Designing a nanobody against arsenate reductase

The surface covered by this nanobody on the arsenate reductase of a Paracoccaceae bacterium is made of short helices and their neighboring loops, with charged, polar and hydrophobic side chains. All structures here are models, so every effect on binding is a prediction rather than a measurement.

Target sequence: MRIYGLKNCDKCRKAKQNYGLNEIIDVRESPLDDTFMEQVIAQFGDSLINRSSTTWRGLSDDQRAQDIVSLLRAYPALMKRPLIQHDDGSLTVGQIGA

Starting nanobody: EVQLVESGGGLVQPGGSLRLSCTTSTSILDFDIMGWYRQAPGKQRELVASIFYGGITNYADSMKGRFTISRDNARNTVFLEMNNLTTEDTAVYYCNAGLDVGNDRHEEYWGQGTQVTVSS

Here is the predicted structure of the unmutated complex.
Amino acid sequence: MRIYGLKNCDKCRKAKQNYGLNEIIDVRESPLDDTFMEQVIAQFGDSLINRSSTTWRGLSDDQRAQDIVSLLRAYPALMKRPLIQHDDGSLTVGQIGA
Amino acid sequence: EVQLVESGGGLVQPGGSLRLSCTTSTSILDFDIMGWYRQAPGKQRELVASIFYGGITNYADSMKGRFTISRDNARNTVFLEMNNLTTEDTAVYYCNAGLDVGNDRHEEYWGQGTQVTVSS
């Protein structure tokens, strides 16, 4: 089981504690590889982008018009989190396991 | 507690330049985004420039080419270099920092502001 998110995210820290895991994979430091990114986007699509975030508010119209891959590569904090890859291979976003 | 402290404001003649500084009490890498806003009397606060965690920048269209946002991570400082100032740039300039701690929850911090006055 792997948790992807940001180390400064309280929901990610809570999920780590609830699942008894050693670390959060911080996507600003350890970007999702291309294959995994494609898989995540295929399942969640546009819903993966957090348009309520402070990061989204700080973007220009041109920046906001980019595709999902480009947005997440340039602005990882836009990704809704935690993104959890469960032991059975299933993916969830926003679940903290309690 | 997070504190943002602006400096570098003052009185300048039209066509002049100023460099604003914003020093944070914590690492600027703790934030997802930092930026500068300004508010002129009787107007709404508006974005001037922002810098994201990865170093990408954004500018309001009216500031393009005249203003530069930058940072010094080792000194926990964000800068706004302002060139070719006009009287329309007269405002209180605020440093801002943002952090999203959850999908529906974000934290935002503001400095107290520094006055910039462009007058002959």

Numbering runs sequentially along each chain, without an antibody numbering scheme. In the starting model, CDR1 reaches the target's Arg28 and Thr54, CDR2 lies across its Gly58, Leu59 and Tyr75, and CDR3 extends from its Thr54 to its Asp10. Each step mutates the working design, the best nanobody so far, and is compared with it.

Step 1. What do p.Phe52Leu and p.Asn58Asp, both in CDR2, do to binding?

Result: Predicted affinity decreases. Phe52 packs against target Thr55, Leu59 and Tyr75, whereas leucine keeps only Tyr75. Asp58 gives up asparagine's hydrogen bond to the target Gly58 backbone, plausibly because a carboxylate cannot donate one. Neighboring contacts also loosen, and neither mutation is kept.

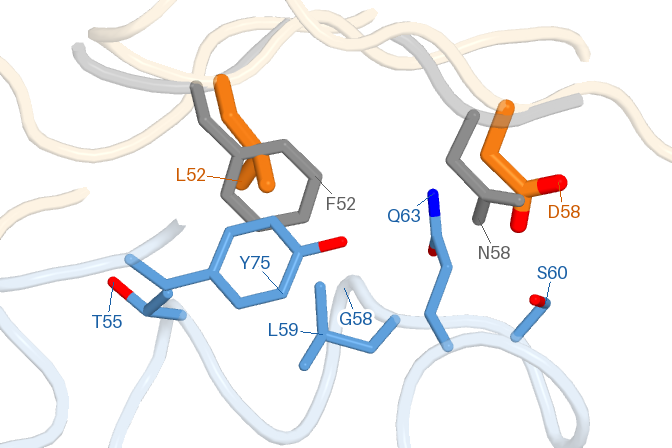
p.Phe52Leu and p.Asn58Asp near target Thr55, Gly58, Leu59 and Tyr75, with old side chains gray, new ones orange and target residues blue. Throughout, dashed lines are the polar contacts of just the one model drawn; the text goes by what most predictions agree on, which may be fewer bonds.

Step 2. How does p.Asp30Thr in CDR1 fare?

Result: It is predicted to be harmless, with no real gain. Aspartate only grazes target Asn8, and threonine only grazes Asn8 and Arg28, so the charge at this peripheral position seems unimportant. Asp30 stays.

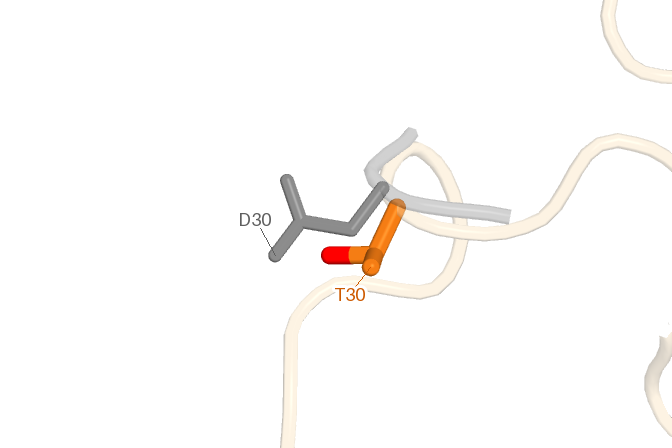
p.Asp30Thr, with no target residue close enough to draw.

Step 3. What follows from p.Thr57Tyr in CDR2 with p.Gly102Leu in CDR3?

Result: The pair is predicted to destabilize the complex severely. Thr57 hydrogen-bonds through its backbone to target Gln63, and Gly102 lies loosely beside target Cys9 and Asp10. The variant has no reliable modeled placement, so the cause cannot be traced to either side chain. Both mutations are dropped.

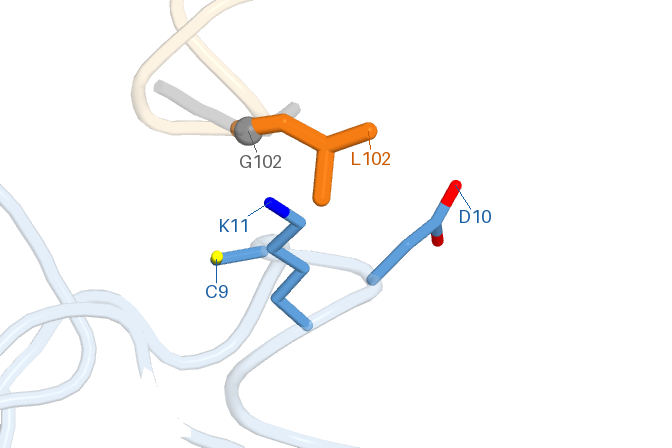
p.Gly102Leu beside target Cys9, Asp10 and Lys11.

Step 4. What is the effect of p.Tyr53Phe in CDR2 and p.Arg105Glu in CDR3?

Result: Predicted affinity is essentially unchanged. Phenylalanine packs on target Arg28 as tyrosine does, suggesting that the hydroxyl is dispensable. Reversing the charge at 105 removes a salt bridge to target Asp10, while nanobody Val101 gains a backbone hydrogen bond with target Lys11, which may compensate. The working design stands.

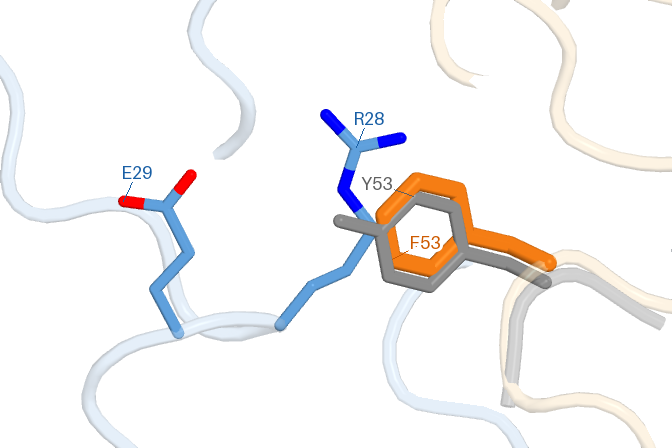
p.Tyr53Phe beside target Arg28 and Glu29.

Step 5. How does the nanobody respond to p.Ile56Leu in CDR2 and p.Gly98Ala in CDR3?

Result: It is predicted to bind better. Leucine retains isoleucine's packing on target Ala74 and Tyr75. Alanine's methyl group packs against target Thr54, which glycine hardly reaches, although nanobody Ser50 loses its hydrogen bond to target Gly58. A snugger hydrophobic fit at either site could explain the gain. Both mutations enter the working design.

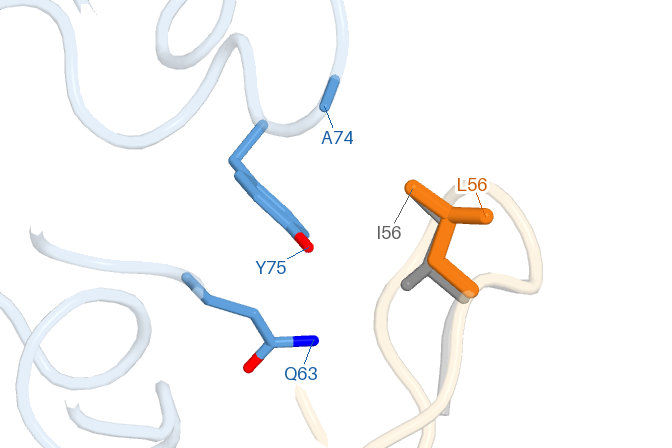
p.Ile56Leu beside target Gln63, Ala74 and Tyr75.

Step 6. What happens with p.Phe52Gly and p.Ala98Gln?

Result: This variant is a far poorer predicted binder. Glycine removes the ring resting on target Thr55, Gly58, Leu59 and Tyr75, while glutamine puts a longer polar chain where alanine meets target Thr54. Either could disturb the fit, and the modeled position is too uncertain to tell. Neither is retained.

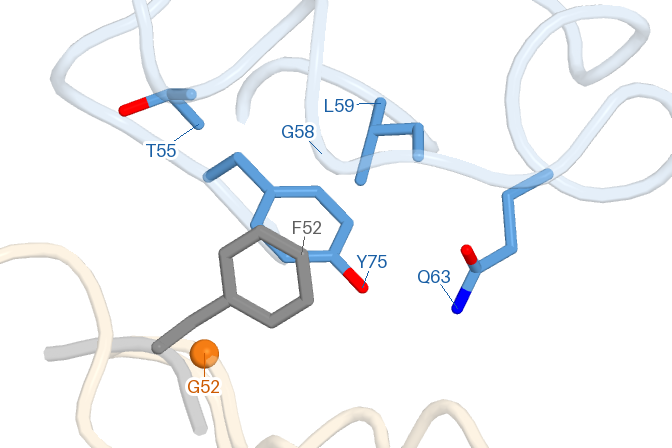
p.Phe52Gly with target Thr55, Gly58, Leu59 and Tyr75.

Step 7. What does p.Gly102Lys do on its own?

Result: It is predicted to stabilize the complex. Lysine only brushes target Asp10, so its direct contacts do not explain the gain, though the opposite charges may help. Elsewhere the interface shifts: nanobody Asp104 gains a salt bridge to target Lys11, and Asp32 and the Leu99 backbone engage target Thr54, while Ile33, Thr57 and Asn58 lose contacts. Lys102 is carried forward, and glycine is evidently not required here.

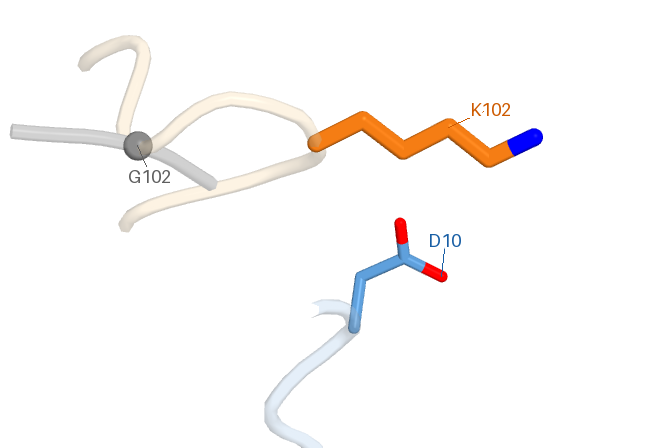
p.Gly102Lys near target Asp10, with the old nanobody laid onto the new pose.

Step 8. What comes of p.Asp32Met in CDR1 and p.His106Gln in CDR3?

Result: Predicted affinity decreases sharply. Both original residues pack on target Thr54, and His106 also hydrogen-bonds to it and lies against target Arg57. Glutamine can form hydrogen bonds but lacks histidine's flat ring, and methionine removes a charge. No dependable pose emerges to show which matters, and both are discarded.

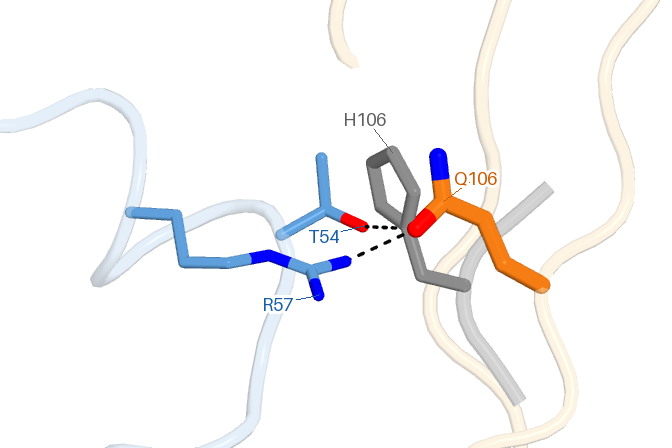
p.His106Gln beside target Thr54 and Arg57.

Step 9. How do p.Asn58Phe and p.Asp104Leu affect the complex?

Result: They are predicted to destabilize it greatly. These hydrophobic side chains can make neither Asn58's hydrogen bond to the target Gly58 backbone nor Asp104's salt bridge to target Lys11. That may be why the model finds no convincing placement. Both polar residues stay.

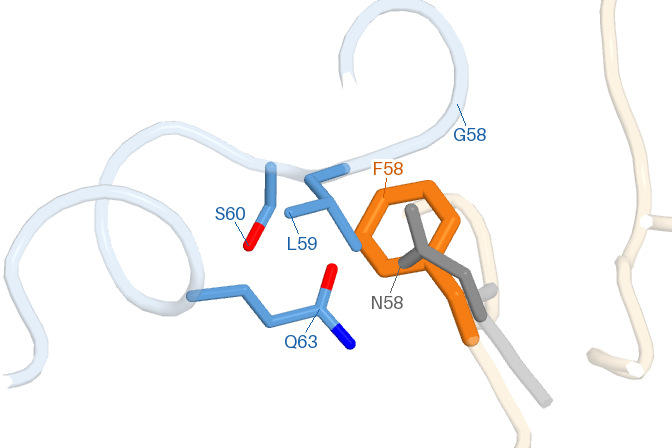
p.Asn58Phe near target Gly58, Leu59, Ser60 and Gln63.

Step 10. What do p.Asp30Glu and p.Tyr53Ser bring?

Result: The nanobody is predicted to bind much worse. Glu30 gains a backbone hydrogen bond to target Asn8, but serine scarcely reaches target Arg28, and nanobody Asp104 loses its salt bridge. Since step 4 tolerates phenylalanine at 53, losing the ring against arginine is a plausible cause, though it is not isolated. The pair is set aside.

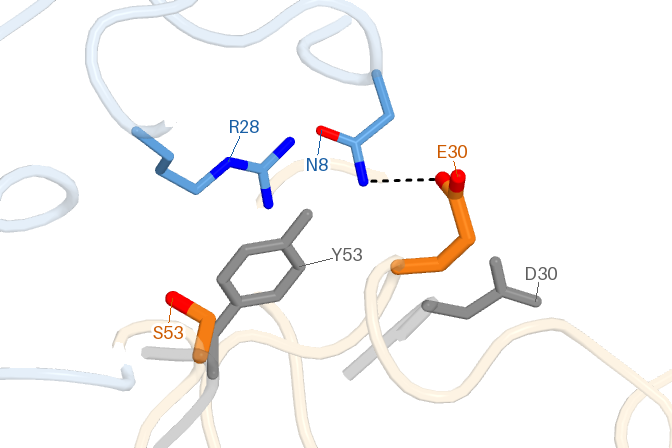
p.Asp30Glu and p.Tyr53Ser with target Asn8 and Arg28.

Step 11. What is the outcome of p.Asp32Ser with the reversion p.Leu56Ile?

Result: The combination is predicted to be harmful. Serine still packs on target Thr54, and isoleucine on target Ala74 and Tyr75, so the contacts leave the decline unexplained. A preference for leucine would fit step 5, but the lost charge could also matter. Asp32 and Leu56 remain.

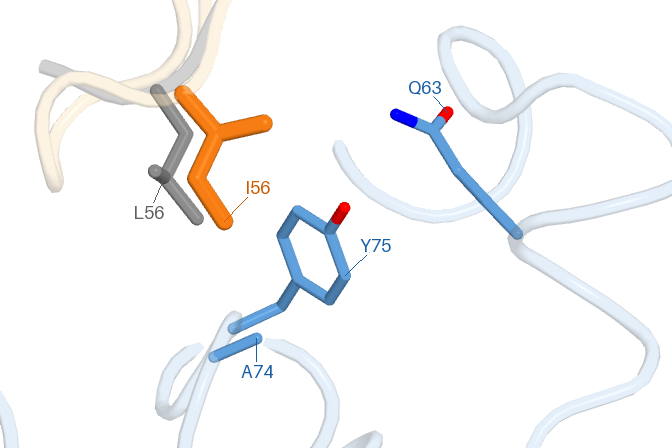
p.Leu56Ile beside target Gln63, Ala74 and Tyr75.

Step 12. How do p.Phe52Ile and p.Asp104Thr fare?

Result: Predicted affinity decreases steeply. Isoleucine is hydrophobic but lacks the flat face that Phe52 presents to the patch around target Tyr75, and threonine cannot form a salt bridge with target Lys11. Both explanations are inferences, as the variant cannot be placed with confidence. Neither mutation is adopted.

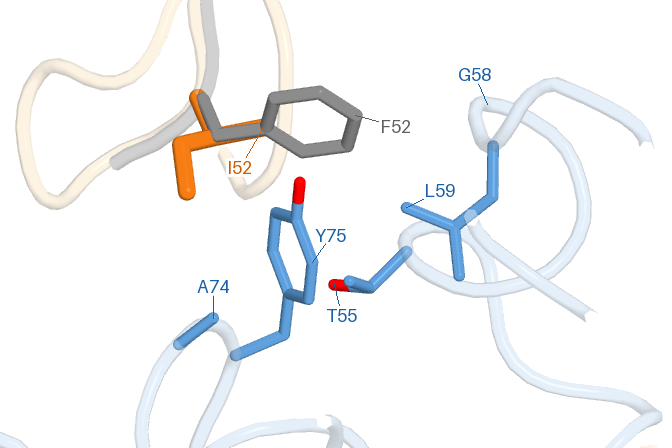
p.Phe52Ile near target Thr55, Leu59 and Tyr75, with the variant laid onto the earlier design's pose.

Step 13. What happens when p.Asp32Thr accompanies p.Asn58Leu?

Result: A much poorer predicted binder emerges, with no settled pose. Leucine is close to asparagine in size but cannot hydrogen-bond to the target Gly58 backbone. Threonine removes the charge beside target Thr54 and may share the blame. The working design is unchanged.

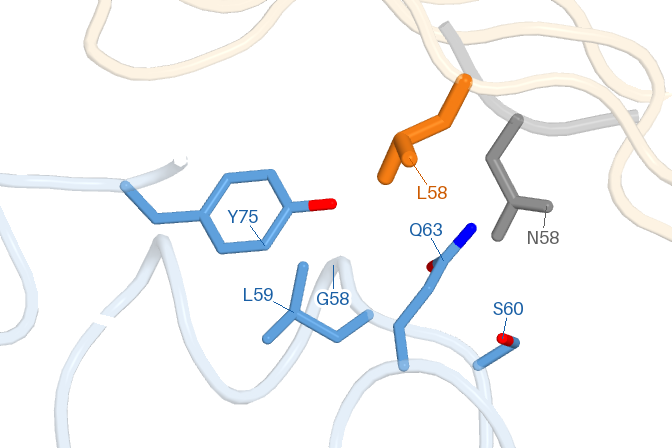
p.Asn58Leu near target Gly58, Ser60 and Gln63.

Step 14. What does p.Phe52Leu do alongside p.Asn58Thr?

Result: The pair is predicted to be very harmful. As in step 1, both the ring against target Tyr75 and the amide bonded to target Gly58 are removed. Threonine can donate a hydrogen bond but may be too short, which the uncertain model cannot confirm. Both are rejected.

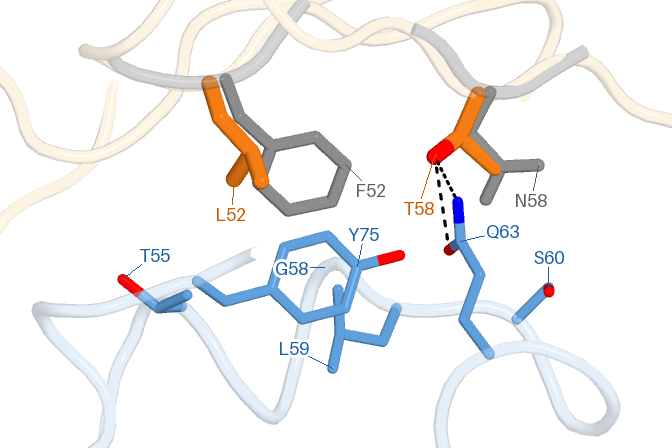
p.Phe52Leu and p.Asn58Thr near target Thr55, Gly58, Leu59 and Tyr75.

Step 15. What is the effect of p.Asp32Asn and p.Phe52Trp?

Result: This variant is predicted to bind far worse, and its placement is unreliable. Asparagine keeps aspartate's shape beside target Thr54 but loses the charge. Tryptophan stays aromatic but may be too large for the space by target Leu59 and Tyr75. Either could be responsible, and neither is kept.

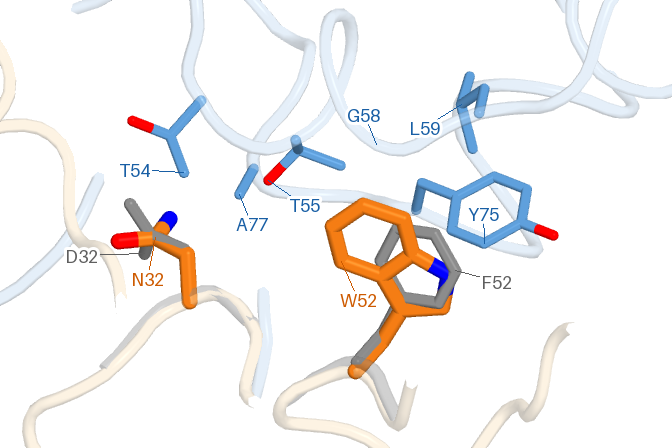
p.Phe52Trp and p.Asp32Asn near target Thr54, Leu59 and Tyr75, with the variant laid onto the earlier design's pose.

Step 16. What do the CDR3 neighbors p.Ala98Lys and p.Leu99Val do?

Result: They are predicted to destabilize the complex. Lysine packs on target Thr54, which Ala98 by now only skims, and nanobody Ile33 and His106 gain contacts. However, position 99 loses its backbone hydrogen bond to target Thr54, and nanobody Asp100 its salt bridge to target Arg81. These polar losses may outweigh the gains. Both mutations are dropped.

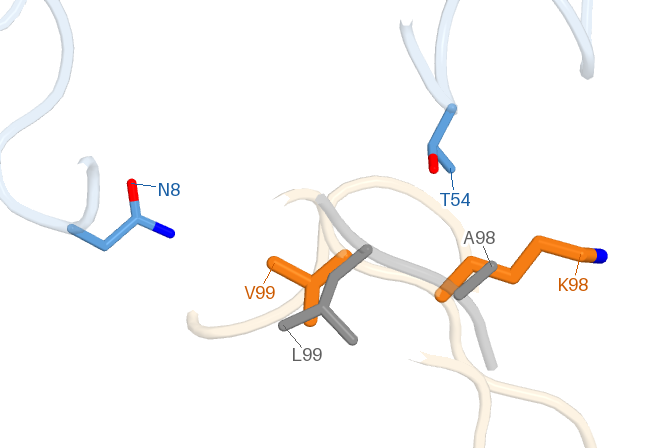
p.Leu99Val and p.Ala98Lys with target Asn8 and Thr54.

Step 17. How does p.Phe52Ser fare alone?

Result: Predicted affinity decreases drastically, and no trustworthy pose remains. A small polar side chain presumably cannot cover target Thr55, Gly58, Leu59 and Tyr75. With no accompanying mutation, this step ties the loss directly to position 52, in agreement with every paired replacement there. Phe52 stays.

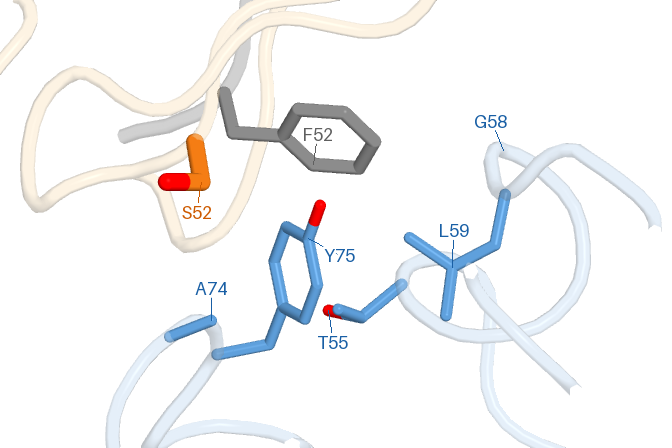
p.Phe52Ser near target Thr55, Gly58, Leu59 and Tyr75.

Step 18. What follows from p.Leu99Gln and p.Asn103Trp in CDR3?

Result: The nanobody is a far better predicted binder. Gln99 preserves the backbone hydrogen bond to target Thr54. Asn103 has no stable contact in the working design, whereas tryptophan hydrogen-bonds to target Asp10 and packs against Asp10, Lys11 and Lys14. Its indole offers both a donor and a broad face suited to lysine's hydrocarbon stem. Nanobody Val101 also settles against target Asn8, Cys9 and Asp10, although Asp100 loses some contact with target Ser53 and Thr54. The contacts point to tryptophan, but its share is not isolated. Both mutations are kept.

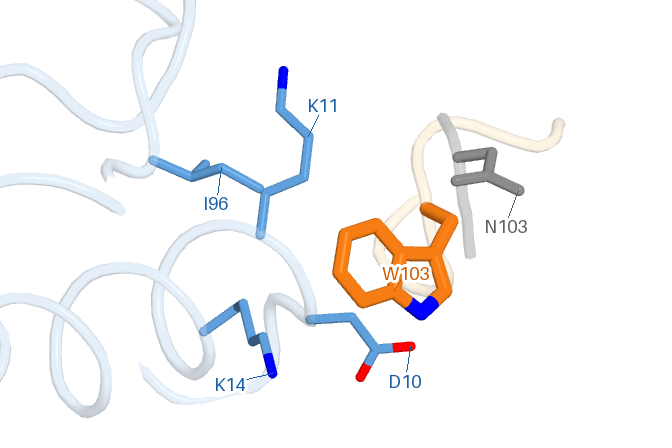
p.Asn103Trp beside target Asp10, Lys11, Lys14 and Ile96.

The best design combines p.Ile56Leu, p.Gly98Ala, p.Leu99Gln, p.Gly102Lys and p.Asn103Trp. It is predicted to bind far better than the starting nanobody, with a confidently modeled interface.

Final nanobody: EVQLVESGGGLVQPGGSLRLSCTTSTSILDFDIMGWYRQAPGKQRELVASIFYGGLTNYADSMKGRFTISRDNARNTVFLEMNNLTTEDTAVYYCNAAQDVKWDRHEEYWGQGTQVTVSS

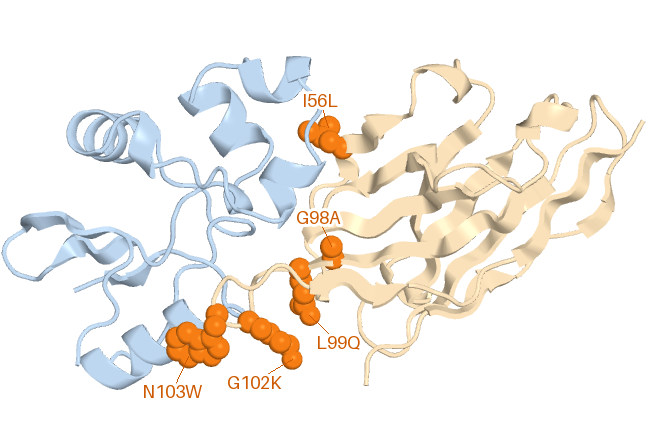
The final complex, with the target pale blue, the nanobody pale orange and side chains that differ from the start as orange spheres.

For this target, the predictions favor a CDR2 with phenylalanine at 52 over target Thr55, Gly58, Leu59 and Tyr75, the best-supported requirement. Around it, they favor an aromatic ring at 53 against target Arg28, leucine at 56 against target Ala74 and Tyr75, and asparagine at 58 for hydrogen bonds to target Gly58 and Gln63.

Around target Thr54, the favored nanobody residues are Asp32, His106, a small side chain at 98 and a residue at 99 that preserves the backbone hydrogen bond. Aspartates at 100 and 104 pair with target Arg81 and Lys11. Near target Asp10, the predictions favor Val101, Lys102 and a large aromatic donor, tryptophan, at 103.

They argue against replacing Phe52, Asn58 or His106, shrinking the ring at 53, or removing the charge at 32 or 104, although all but the first of these cautions rest on paired mutations. Positions 30 and 105 appear to allow some variation.